# Reading a minibinder interface with ribosomal protein uS17

Let us begin with a tyrosine. It sat on a strand of our target, the bacterial small ribosomal subunit protein uS17, offering an aromatic ring and a hydroxyl group on a surface crowded with lysine and arginine. Facing it was a helical minibinder of 93 residues.

The target sequence: MRRRKTGKVTSDKPDKTVVVRITNYTKHPLYKKYIRKRTSVYAHDEKNEYKPGDKVLIEETRPLSKLKRWRVIRRVK

The starting binder: DMLEERVLSLYNYFEGEDLDALVNMLLQLLENPENRPIVVRTIKIVMKYRGSKFSKKEQKEKIKEFSRALMEEGASRDDAEVLAELIINVLNQ

Predicted complex (target, then binder):
Amino acid sequence: MRRRKTGKVTSDKPDKTVVVRITNYTKHPLYKKYIRKRTSVYAHDEKNEYKPGDKVLIEETRPLSKLKRWRVIRRVK
Amino acid sequence: DMLEERVLSLYNYFEGEDLDALVNMLLQLLENPENRPIVVRTIKIVMKYRGSKFSKKEQKEKIKEFSRALMEEGASRDDAEVLAELIINVLNQ
């Protein structure tokens, strides 16, 4: 277990859960251009302490629900 | 992990989505210990050129230079080119 990513919290509307936008940069094989790709994941926030705008470190976990496979470790800035 | 903390410490000097992408690629590389030299070299390059501004022509030259340095540490050509582009984007914010 243990993949880690950083991302920006975009929503805290679900209880004990934040939506985190993860940004990656990749070369598109067909276009031969570099693109920014943004995906969103649900991350567990047991104490409801993270708010939209926070930059956070998240870690993969065993599934906490069908959609929630991450938890927030801490703010990074 | 001391190297992971060095990667995350880049947020003390830089910001933006290109930094997010760079950090996320470095964190992914750290999943395999054989990639640690690539991560170390990336951090060294970013910190060495901190504050530099590159023209479009210089950026192309630096991307090639950084790609070669990263392949020297074992990166694939594709990974080295992605990292080099991200380094330039982070430096030229």
């Amino acid at each position: 277990m243990r993949r880690r990513k950083t991302g920006k919290v975009t929503s805290d509307k679900p209880d004990k859960t934040v939506v985190v936008r993860i940004t990656n940069y990749t070369k598109h094989p067909l276009y031969k251009k570099y693109i920014r790709k943004r995906t969103s994941v649900y991350a567990h926030d047991e104490k409801n302490e993270y708010k939209p705008g926070d930059k956070v470190l998240i870690e993969e976990t065993r599934p906490l629900s069908k959609l929630k496979r991450w938890r927030v470790i801490r703010r990074v800035k | 992990d001391m190297l992971e903390e060095r990667v995350l410490s880049l947020y003390n000097y830089f910001e933006g989505e290109d930094l997010d992408a760079l950090v996320n690629m470095l964190l992914q590389l750290l999943e395999n210990p054989e990639n640690r030299p690539i991560v170390v070299r990336t951090i060294k390059i970013v910190m060495k050129y901190r504050g530099s501004k590159f023209s479009k022509k210089e950026q192309k030259e630096k991307i090639k230079e950084f790609s070669r340095a990263l392949m020297e540490e074992g990166a694939s050509r594709d990974d080295a080119e992605v990292l080099a582009e991200l380094i330039i984007n982070v430096l030229n914010q």

Nothing here was measured experimentally; all structures and binding effects were computational predictions. Each variant was made from the best design so far and compared with it.

## 1. E81->L

E81->L left the predicted stability of the complex about the same. On binder helix 5, glutamate had formed a salt bridge with target K27. Leucine found no lasting partner, and binder E85 lost its contact with target Y34. Apparently this salt bridge contributed little overall. E81 stayed.

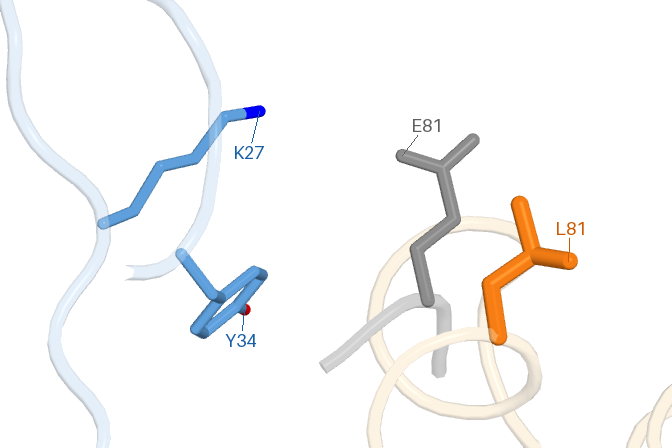
E81->L beside target K27 and Y34, with the old side chain in gray, the new one in orange and target residues in blue. These views use one predicted model apiece and draw its polar contacts as dashes; only those that persist from model to model count as bonds in the text.

## 2. N24->T

Against the target, the N24->T variant was predicted to perform worse than the starting design. Binder N24, on helix 2, had rested against target K5 and hydrogen-bonded to the target's T6 side chain and the backbone of T6 and T23. With threonine, no reliable binding arrangement emerged. Its short, branched side chain probably could not reproduce the amide's network.

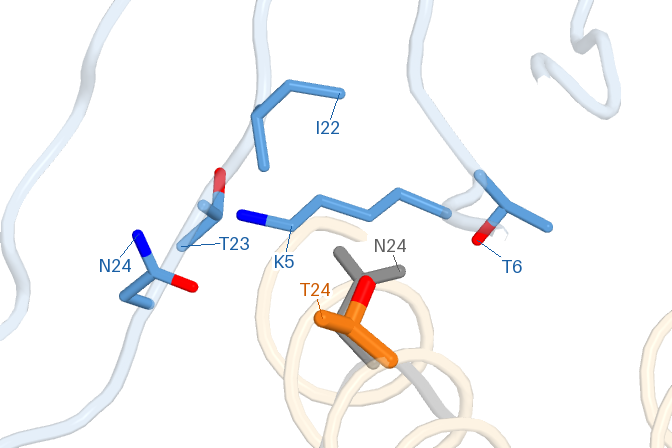
Binder N24->T with target K5, T6, I22, T23 and N24.

## 3. L8->F

Once L8->F was introduced, modelled binding became weaker. On binder helix 1, leucine had made a hydrophobic contact with target L57. Phenylalanine kept it and also reached target T6, so notice that touching more of the target did not help. The rigid ring may have fitted less comfortably.

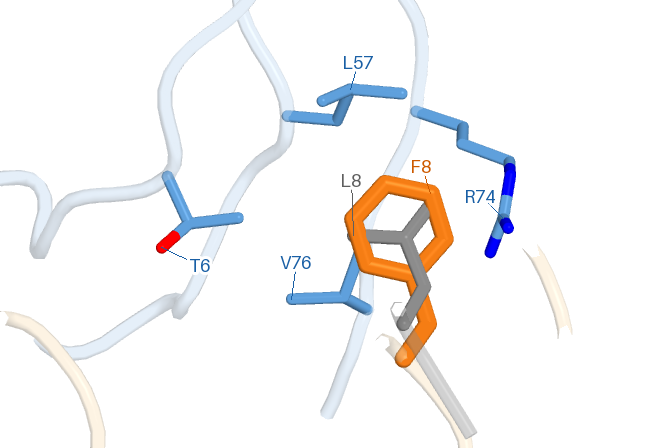
L8->F with target T6, L57, R74 and V76.

## 4. L86->F

L86->F destabilized the predicted complex. Leucine on binder helix 5 had lain against target Y25, our opening tyrosine. Aromatic rings can pair well, but this variant could not be placed with confidence, suggesting that the space or angle did not suit a ring.

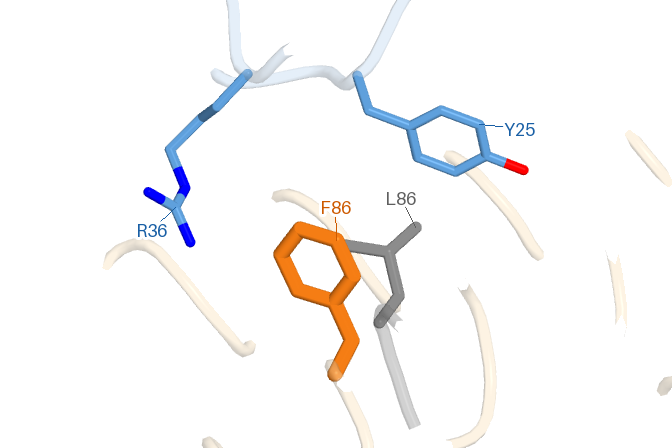
L86->F with target Y25 and R36.

## 5. E17->M

The E17->M variant performed far worse in the predictions than the best design so far. Glutamate on binder helix 2 had formed a salt bridge with target R38; with methionine, the binding geometry was uncertain. Methionine has similar reach but no charge, so the lost attraction to this basic patch was a likely cause.

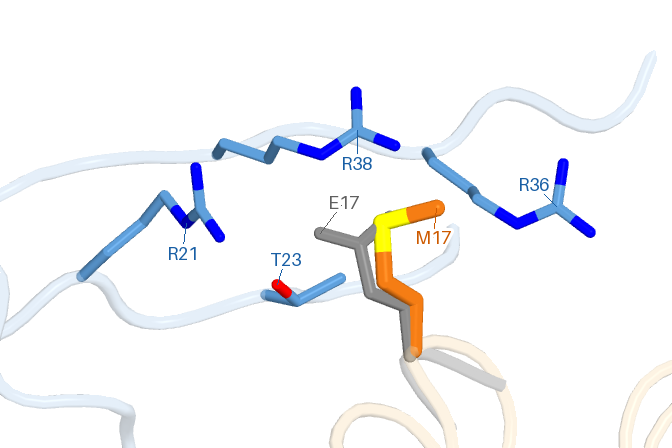
E17->M, laid onto the earlier design's pose, with target R21, T23, R36 and R38.

## 6. E31->W

With E31->W, the design was expected to be a far weaker binder. Glutamate on binder helix 2 had both leaned against target R3 and paired with its charge. Tryptophan yielded no dependable model of the complex. The missing charge, the added bulk or both could have been responsible.

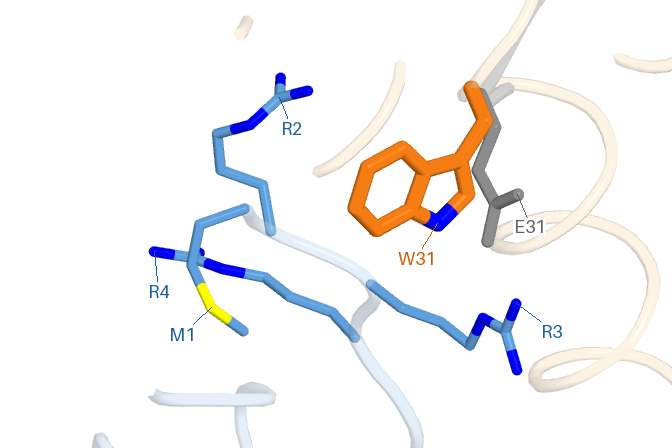
E31->W, overlaid on the earlier design's pose, with target M1, R2, R3 and R4.

## 7. V82->A

V82->A greatly stabilized the modelled complex. Alanine on binder helix 5 touched target Y25 and Y34, just as valine had, so look at its surroundings. Binder D78 gained a backbone hydrogen bond with target Y34, and binder E85 exchanged its packing against Y34 for a hydrogen bond to target Y25. Binder A21 lost contact with Y25.

In this particular sequence, alanine may have let the helix settle more favorably against the tyrosines. The substitution was carried forward.

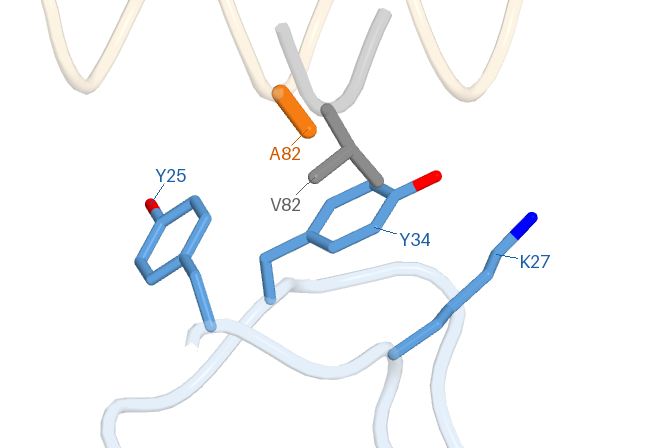
V82->A with target Y25, K27 and Y34.

## 8. Y11->N

Against the target, the Y11->N variant was computed to fare far worse than the best design so far. Tyrosine on binder helix 1 had covered target T6, K55 and V76 while hydrogen-bonding to T6. With asparagine, the binder's placement was unresolved. An amide can form hydrogen bonds, but it presumably lacked the ring's reach and packing surface.

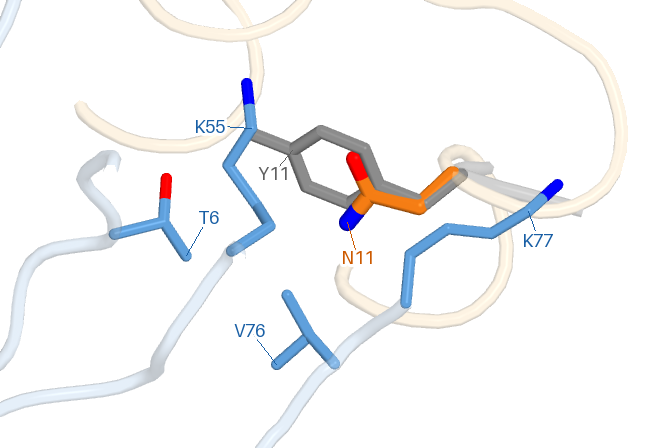
Y11->N, laid onto the earlier design's pose, with target T6, K55, V76 and K77.

## 9. D20->I

Once D20->I was introduced, the design became a tighter predicted binder. Aspartate on binder helix 2 had touched target K55 and formed a salt bridge with it. Isoleucine instead nestled against target T23, while binder N24 gained packing against target T6.

Threonine has a methyl group that suits a hydrophobic neighbor, and this closer fit plausibly outweighed the lost charge pair. I20 was kept alongside A82.

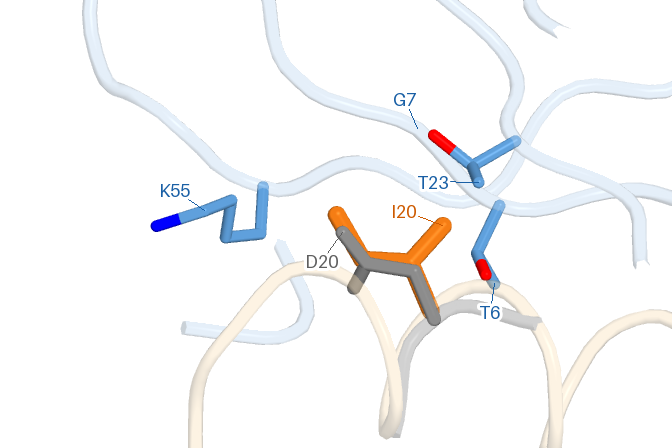
D20->I with target T6, G7, T23 and K55.

## 10. A82->M

A82->M strongly destabilized the computed complex. Methionine retained alanine's contacts with target Y25 and Y34, but over on helix 2, binder E31 lost its salt bridge to target R3. The contacts did not clearly explain so large a setback. Alanine stayed.

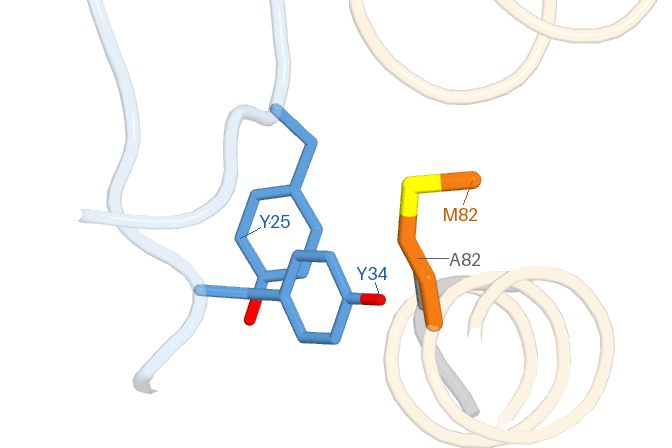
A82->M with target Y25 and Y34.

## 11. Q28->S

The Q28->S variant was predicted to outperform the best design so far. Glutamine on binder helix 2 had hydrogen-bonded to target K5. Serine made no persistent contact with the target, and the salt bridge between binder E31 and target R3 also disappeared.

These losses did not explain the gain, though holding a flexible glutamine in place may have cost more than its bond returned. S28 was carried forward with I20 and A82.

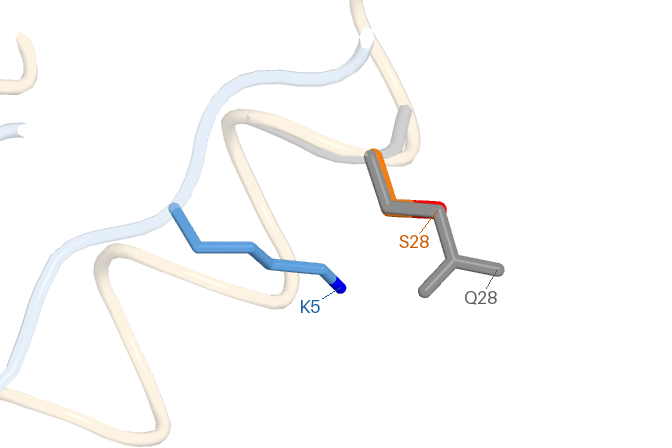
Q28->S with target K5.

## 12. N24->S

With N24->S, predicted binding became far weaker. Serine hydrogen-bonded to target K5 and the target's own N24, but gave up asparagine's packing and its bonds to target T6 and T23. Binder A21 also lost contact with target N24.

Recall that threonine had suffered here too. Together, they suggested that a short hydroxyl side chain could not replace an amide reaching the target's backbone.

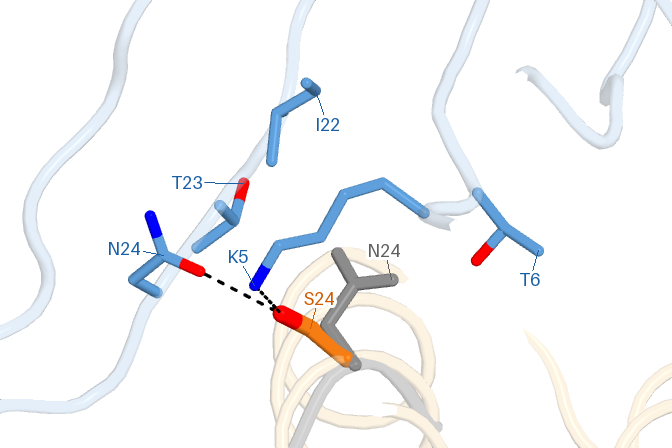
Binder N24->S with target K5, T6, I22, T23 and N24.

## 13. A82->V

A82->V left the modelled complex about as stable as before. Valine still touched target Y25 and Y34. Binder E85 regained its packing against Y34, and binder D78 lost its backbone hydrogen bond with that residue.

This reversed a substitution that had earlier brought a large gain. With I20 and S28 now present, alanine's advantage seemed to depend on the surrounding sequence. A82 was retained.

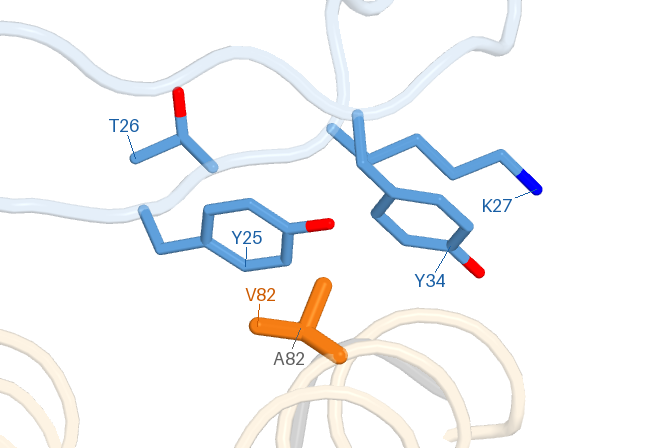
A82->V with target Y25, T26, K27 and Y34.

## 14. A82->M

The A82->M variant, this time carrying S28, performed worse in the predictions than the best design so far. Methionine again touched target Y25 and Y34, while binder N89 replaced binder E85 as the hydrogen-bond partner of Y25. Methionine had now been unfavorable in two backgrounds, with different contact changes and no evident common cause.

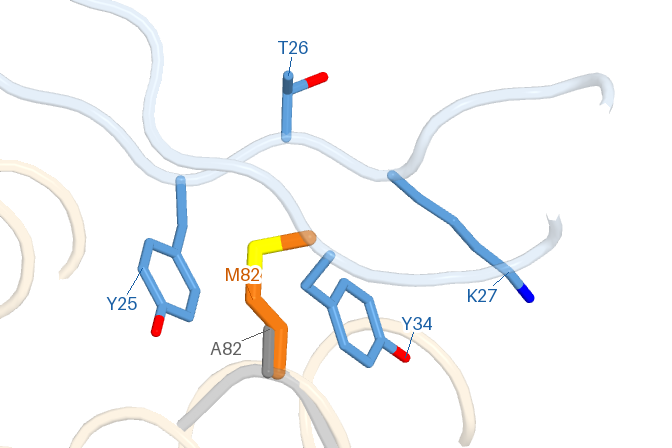
A82->M with target Y25, T26, K27 and Y34.

## 15. V23->L

Once V23->L was introduced, the binder was expected to bind far more weakly. Valine on binder helix 2 had sat against target T6, whereas leucine gave no trustworthy arrangement of the complex. Both are hydrophobic, but leucine is longer and branches farther out, so it may have crowded the region where binder Y11 and N24 also met T6.

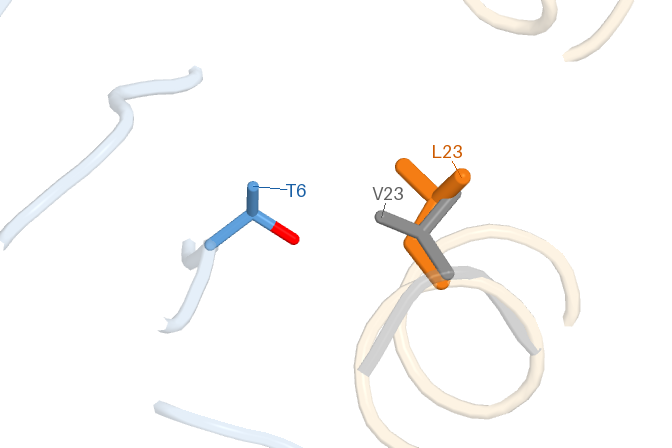
V23->L, overlaid on the earlier design's pose, with target T6.

## 16. A82->F

A82->F left the predicted stability of the complex essentially unchanged. Phenylalanine kept the contacts with target Y25 and Y34. Binder E17 gained a salt bridge to target R36, binder A21 shifted from target N24 to Y25, and binder M25 reached target Y34. Meanwhile, binder D78 lost its salt bridge to target K27 and its backbone hydrogen bond with Y34.

Gains and losses may have balanced. Since a large ring was tolerated, size alone could not explain methionine's results. Alanine remained.

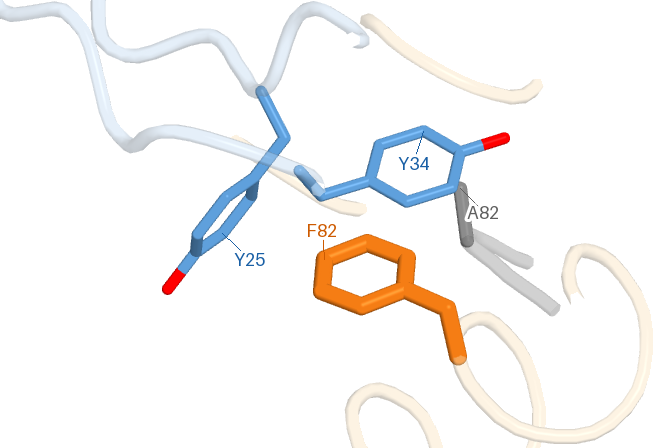
A82->F with target Y25 and Y34.

## What this target wants from a binder

The best design overall carried D20->I + Q28->S + V82->A. It was predicted to bind far better than the start, and its interface was modelled with confidence.

Its sequence: DMLEERVLSLYNYFEGEDLIALVNMLLSLLENPENRPIVVRTIKIVMKYRGSKFSKKEQKEKIKEFSRALMEEGASRDDAEALAELIINVLNQ

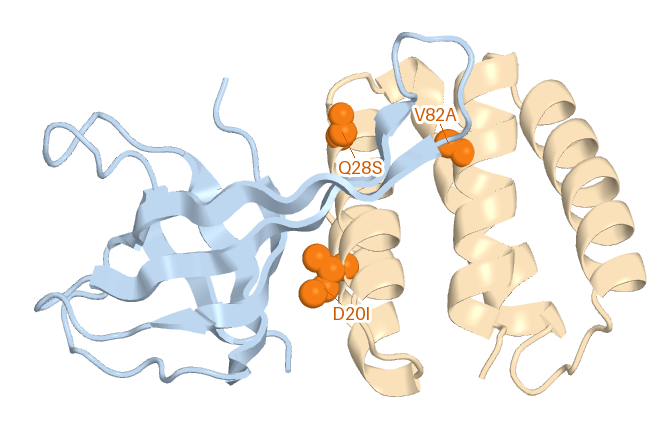
The whole final complex, with the target in pale blue, the binder in pale orange and the side chains that differ from the start as orange spheres.

So what did the predictions favor? At the center was a close fit around target T6: a tyrosine at binder position 11 for packing and hydrogen bonding, a compact valine at 23, and an asparagine at 24 to engage the target's backbone. Nearby on the binder, they preferred hydrophobic isoleucine to aspartate at 20, against target T23, and serine to glutamine at 28.

Farther out, they favored binder glutamates at 17 and 31, facing target R38 and R3, although E31 ended with packing contacts alone. Salt bridges were not equally valuable, since those from binder positions 20 and 81 appeared dispensable. Binder leucines at 8 and 86 suited target L57 and Y25. At binder position 82, against the target's tyrosines, alanine served well, with valine and phenylalanine comparable in the final background.

On the binder, the predictions argued against shortening Y11 or N24, enlarging V23 to leucine, putting phenylalanine at 8 or 86, replacing E17 or E31 with a hydrophobic side chain, and placing methionine at 82.